Side-chain changes in a minibinder against a CbrC family protein

Target, a CbrC family protein: MKDPVTTAELPSFPYHPDPMATGSVVAGDTECLCCGQRRGYVYVGPVYAAADVRAELCPWCIADGCAAERFEAQFTEVTGEAPTSVIRTVEQRTPGFSGWQQERWLTHCGDAAAYLGRVGTEELARYPEAAQNLRATLGETFFASLDADGQPTAYLFRCRVCAGHLAYADFT

Starting design, an 83-residue minibinder: MSLEELMRRALEASERGDYEAFEEWARRAVDELAEREGFKVSYLTLYPSPHVGVRIRDEEGNVIEVRFNTRSGALLVSFRRRR

The site consists mostly of target loops, including those around Tyr48, Glu77 and Gln101, and the binder faces them mainly with its four β-strands. All structures and outcomes here are computed predictions, with no measured affinities behind them. Each trial makes one change to the working design, the best so far, and is compared with it.

1. Q: Binder Val77, on strand 4, shares a backbone hydrogen bond with target Ala49. What comes of changing valine 77 to alanine?
A: The variant ranks far worse and is dropped. It has no reliable modelled placement on the target. Alanine favors strands less than valine does, so it may loosen the backbone that pairs with Ala49.

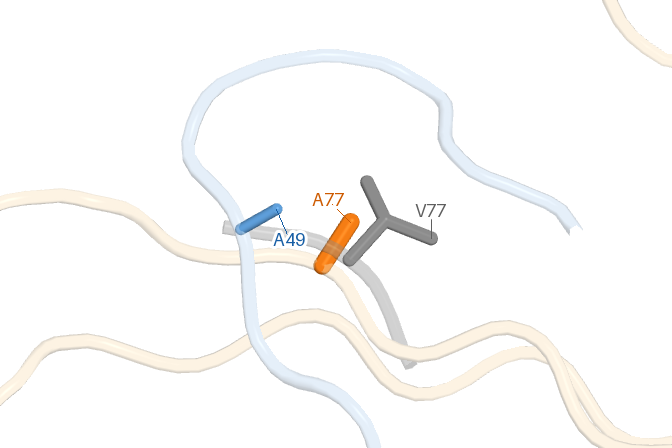
Valine 77 to alanine beside target Ala49, with the old side chain gray, the new one orange and the target blue. In every panel, a dashed line is a polar contact in that particular model; the description keeps to bonds found in a majority of the models.

2. Q: Binder Leu76, on strand 4, rests against target Tyr48, Ala49 and Gln74. How does leucine 76 to alanine fare?
A: It is predicted to bind worse, so leucine stays. Alanine still meets Tyr48 and Ala49 but misses Gln74, and binder Arg80 loses its hydrogen bond to Tyr48. The methyl group probably covers too little of this patch.

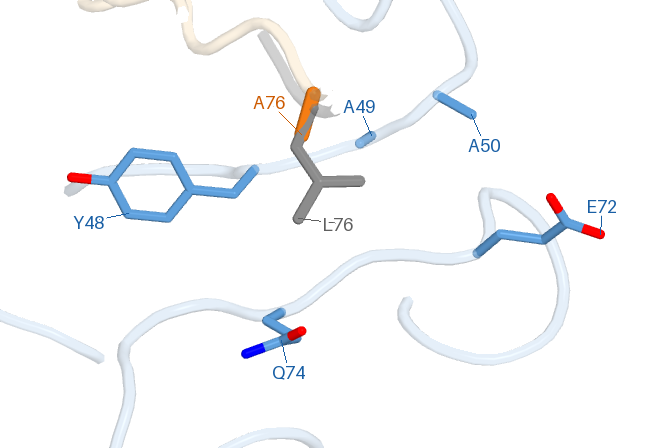
Leucine 76 to alanine, with target Tyr48, Ala49 and Gln74.

3. Q: At that same patch of target Tyr48, Ala49 and Gln74, what about leucine 76 to valine?
A: It comes out far behind in the prediction and is set aside. No dependable complex emerges. Since the smaller alanine does less harm, valine's branching next to the backbone may be the difficulty.

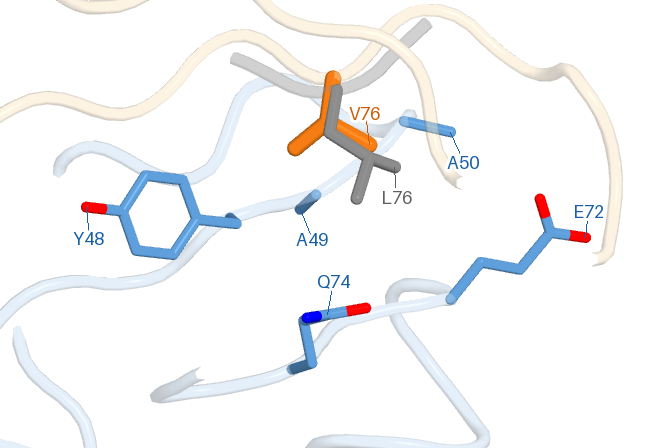
Leucine 76 to valine, overlaid on the working design's pose, with target Tyr48, Ala49 and Gln74.

4. Q: Binder Asn69, on strand 3, hydrogen-bonds to target Gln74. What follows from asparagine 69 to glutamine?
A: The change is expected to reduce affinity greatly and is not kept. The binder's placement becomes uncertain. Glutamine carries the same amide one carbon farther out, perhaps farther than the space allows.

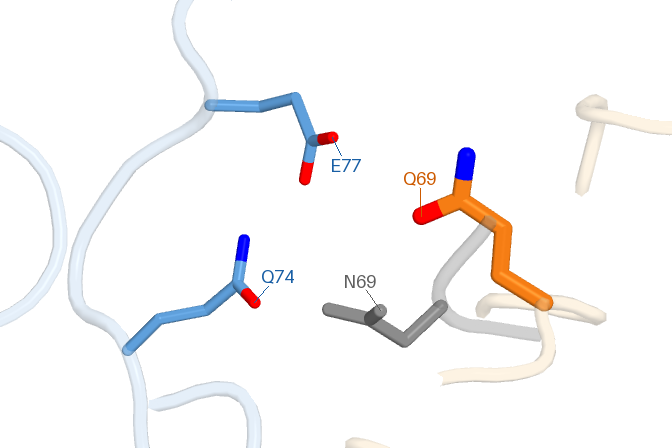
Asparagine 69 to glutamine, overlaid on the working design's pose, with target Gln74 and Glu77.

5. Q: Binder Val77 meets target Ala49 backbone to backbone. What does valine 77 to threonine do?
A: It is predicted to bind far better, and Thr77 enters the working design. The backbone bond persists. Elsewhere, binder Arg71 gains contact with target Ile87, binder Glu65 no longer sits near the like-charged target Glu103, and binder Glu65 and Arg80 lose hydrogen bonds to target Tyr48. Threonine keeps valine's strand-favoring branch and adds a hydroxyl. Eased repulsion may help, but the contacts do not clearly explain so large a gain.

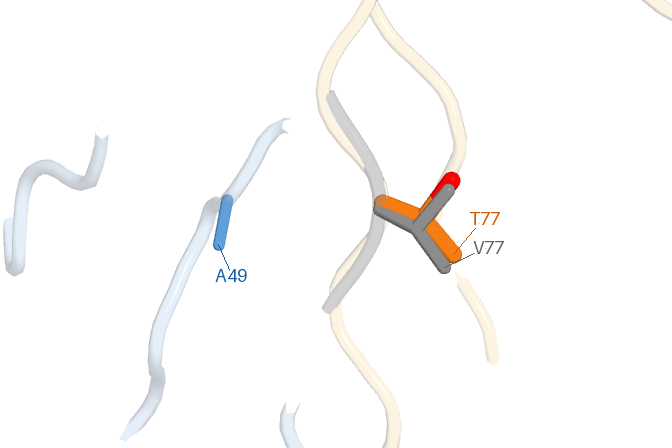
Valine 77 to threonine, with target Ala49.

6. Q: Binder Phe79, on strand 4, lies against target Arg54. How does phenylalanine 79 to alanine compare?
A: It ranks far worse, and phenylalanine remains. Alanine still touches Arg54, while binder Arg71 parts from target Ile87. A broad aromatic ring probably supports the target's arginine much better than a methyl group can.

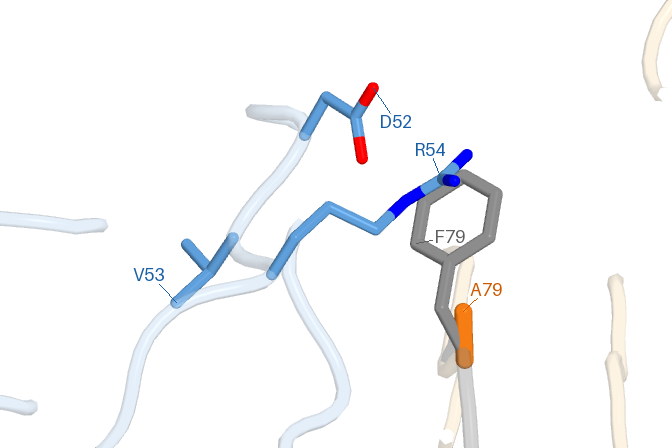
Phenylalanine 79 to alanine, with target Asp52, Val53 and Arg54.

7. Q: Binder Leu76 now contacts target Tyr48, Ala49, Ala50 and Gln74. What happens with leucine 76 to lysine?
A: The variant is predicted to bind much worse and is discarded. Lysine hydrogen-bonds to target Gln74 and the Glu72 backbone but leaves Ala50, and binder Arg55 and Arg57 lose hydrogen bonds. The new bonds may not repay the cost of partly burying a charge against a largely nonpolar patch.

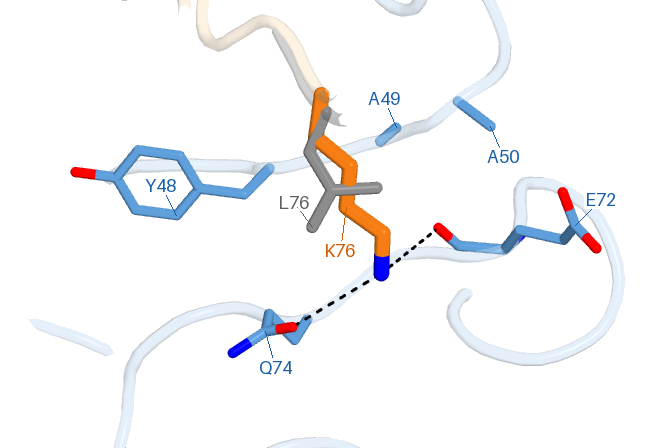
Leucine 76 to lysine, with target Tyr48, Ala49, Ala50, Glu72 and Gln74.

8. Q: Binder Ser78, on strand 4, hydrogen-bonds to the backbone of target Val47 and touches target Tyr48. What is the effect of serine 78 to aspartate?
A: It is expected to reduce affinity sharply, so serine stays. The prediction gives no trustworthy arrangement of the chains. Aspartate is larger, charged and unable to donate a hydrogen bond as serine does, which likely suits this spot poorly.

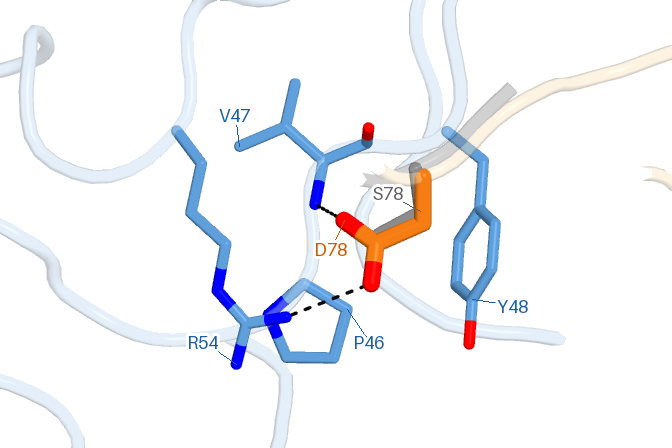
Serine 78 to aspartate, with target Pro46, Val47, Tyr48 and Arg54.

9. Q: Binder Arg57, on strand 2, lies along target Trp100 and hydrogen-bonds to its backbone. Where does arginine 57 to isoleucine rank?
A: It ranks far worse and is dropped. Isoleucine makes no lasting contact with the target, and binder Arg55 loses its bond to target Tyr48. Holding Trp100 seems to take arginine's reach and polar tip.

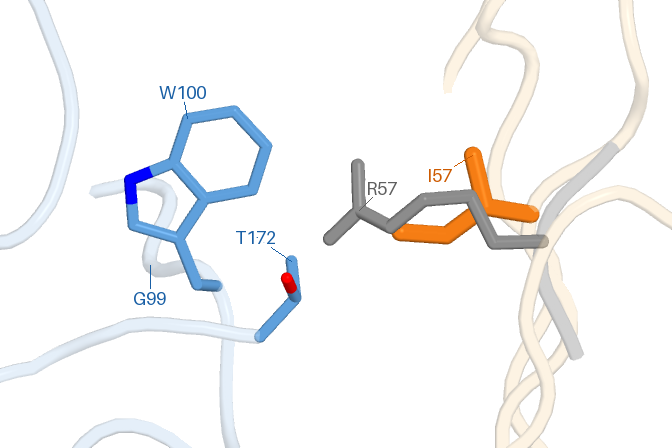
Arginine 57 to isoleucine, with target Gly99, Trp100 and Thr172.

10. Q: Binder Arg55, on strand 2, forms a salt bridge with target Glu103 and hydrogen-bonds to target Tyr48 and the backbone of Gly99, Trp100 and Gln101. What about arginine 55 to histidine?
A: The variant falls far behind in the prediction, so arginine is retained. Histidine only grazes Trp100 and Gln101, and binder Ser78 loses its bond to target Val47. A short, mostly neutral ring presumably cannot sustain this network.

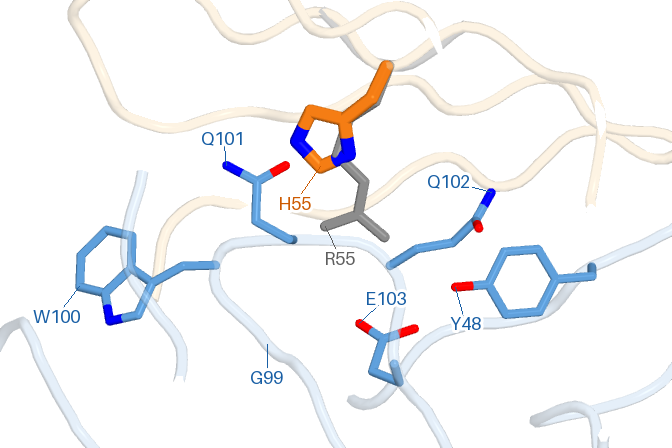
Arginine 55 to histidine, with target Tyr48 and Gly99 through Glu103.

11. Q: Binder Leu76 sits against target Tyr48, Ala49, Ala50 and Gln74. How does leucine 76 to tryptophan turn out?
A: It is predicted to bind far worse and is not adopted. Tryptophan touches the same residues. Some contacts appear elsewhere, while binder Arg71 loses its hold on target Val78 and Ile87. The bulky ring may shift the binder, though the contacts leave the cause unclear.

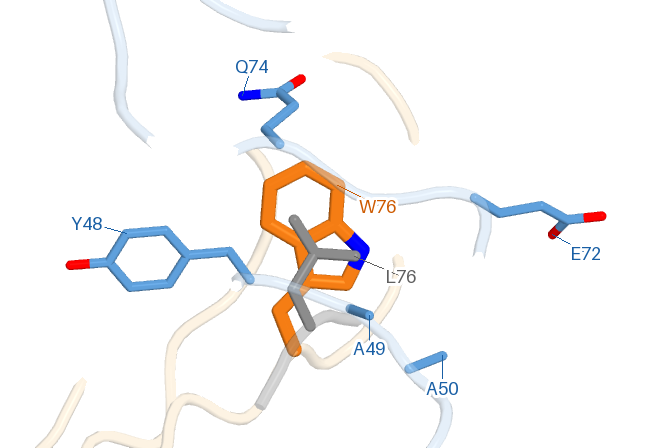
Leucine 76 to tryptophan, with target Tyr48, Ala49, Ala50 and Gln74.

12. Q: Binder Asn69 makes a hydrogen bond with target Gln74. What results from asparagine 69 to serine?
A: The change is expected to enhance affinity, and Ser69 joins Thr77 in the working design. Serine merely brushes Gln74, so that bond appears dispensable. Together with the glutamine result, this suggests that small size matters more here.

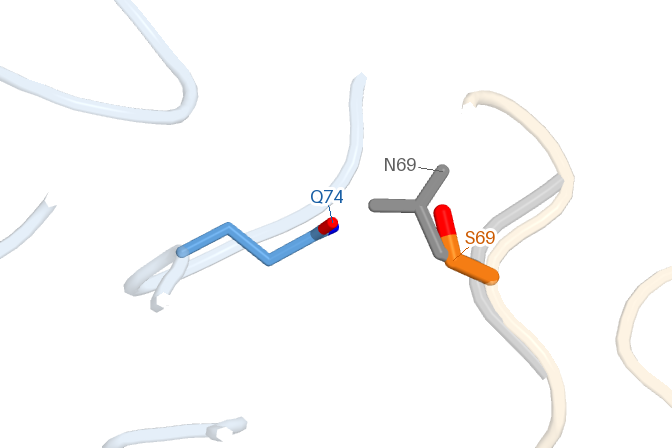
Asparagine 69 to serine, with target Gln74.

13. Q: Binder Arg67, on strand 3, leans on target Tyr48 and forms a salt bridge with target Glu77. How does arginine 67 to methionine fare?
A: It ranks much worse and is set aside. Methionine keeps the Tyr48 contact, but the salt bridge disappears, as does the one from binder Arg71 to the same glutamate. Nonpolar contact alone apparently cannot replace the positive charge.

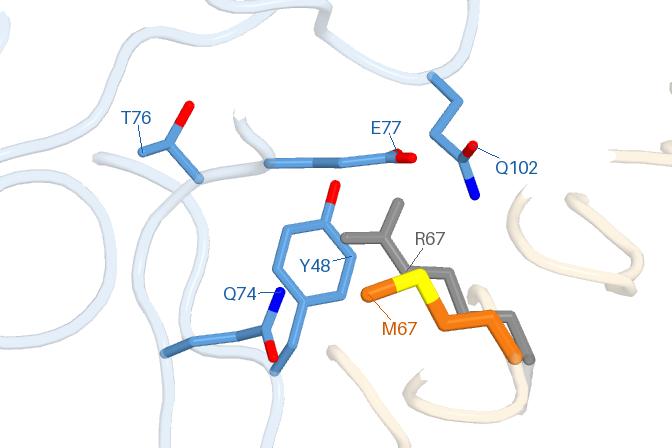
Arginine 67 to methionine, with target Tyr48, Glu77 and Gln102.

14. Q: With binder Arg67 spanning target Tyr48 and Glu77, what does arginine 67 to glycine do?
A: It is expected to reduce affinity greatly, and arginine stays. Glycine holds neither partner, and binder Arg71 again loses its bridge to target Glu77. The missing charge is a likely cause, and glycine may also weaken the strand.

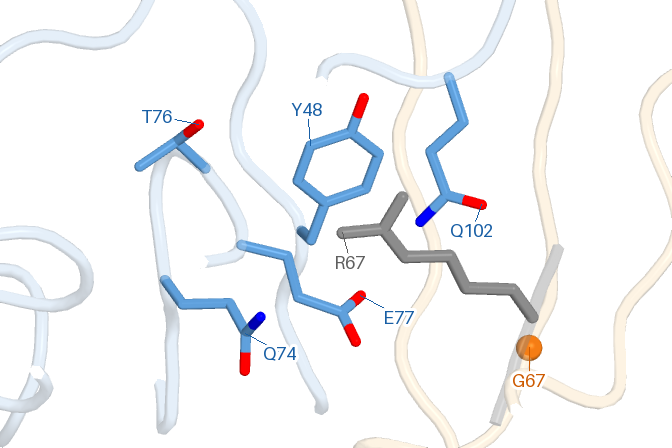
Arginine 67 to glycine, with target Tyr48, Glu77 and Gln102.

15. Q: Binder His51, in a loop, touches target Glu77 and hydrogen-bonds through its own backbone to target Gln102. What comes of histidine 51 to proline?
A: It comes out ahead in the prediction, and Pro51 is carried forward. Both contacts persist, so they do not explain the gain. Proline may stiffen the loop in a shape that fits the target.

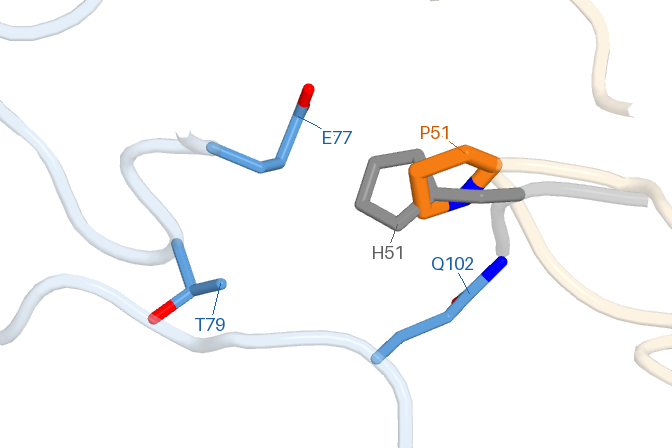
Histidine 51 to proline, with target Glu77, Thr79 and Gln102.

The best design overall combines valine 77 to threonine, asparagine 69 to serine and histidine 51 to proline. It ranks far better than the start, and its interface is predicted with confidence.

Final design: MSLEELMRRALEASERGDYEAFEEWARRAVDELAEREGFKVSYLTLYPSPPVGVRIRDEEGNVIEVRFSTRSGALLTSFRRRR

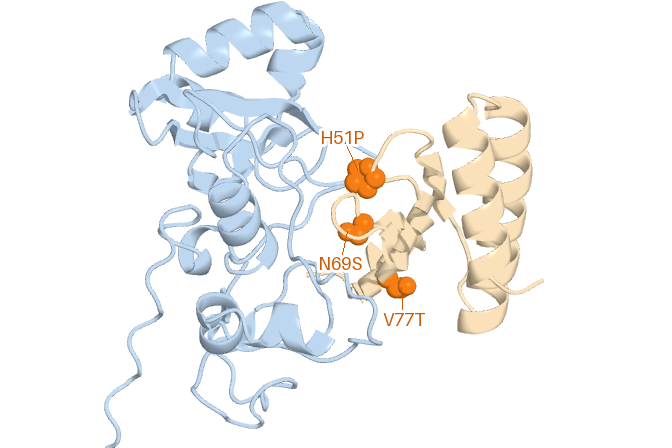
The whole final complex, with the target pale blue, the binder pale orange and the changed side chains Pro51, Ser69 and Thr77 as orange spheres.

For this target, the predictions favor a binder strand paired with the backbone at target Ala49. Along that strand they prefer leucine at 76 against target Tyr48 through Ala50, threonine at 77, a small hydroxyl at 78 for the target Val47 backbone, and an aromatic ring at 79 against target Arg54. They also favor long, positive arginines at binder positions 55, 57 and 67, which reach the target's Gly99 to Glu103 loop and Glu77. A small serine suits binder position 69, and proline suits 51.

The predictions argue against replacing those arginines with shorter, uncharged residues, trimming binder position 77 or 79 to alanine, lengthening 69 or placing an acid at 78. At binder position 76, smaller, bulkier and charged replacements all rank below leucine, even when they add hydrogen bonds.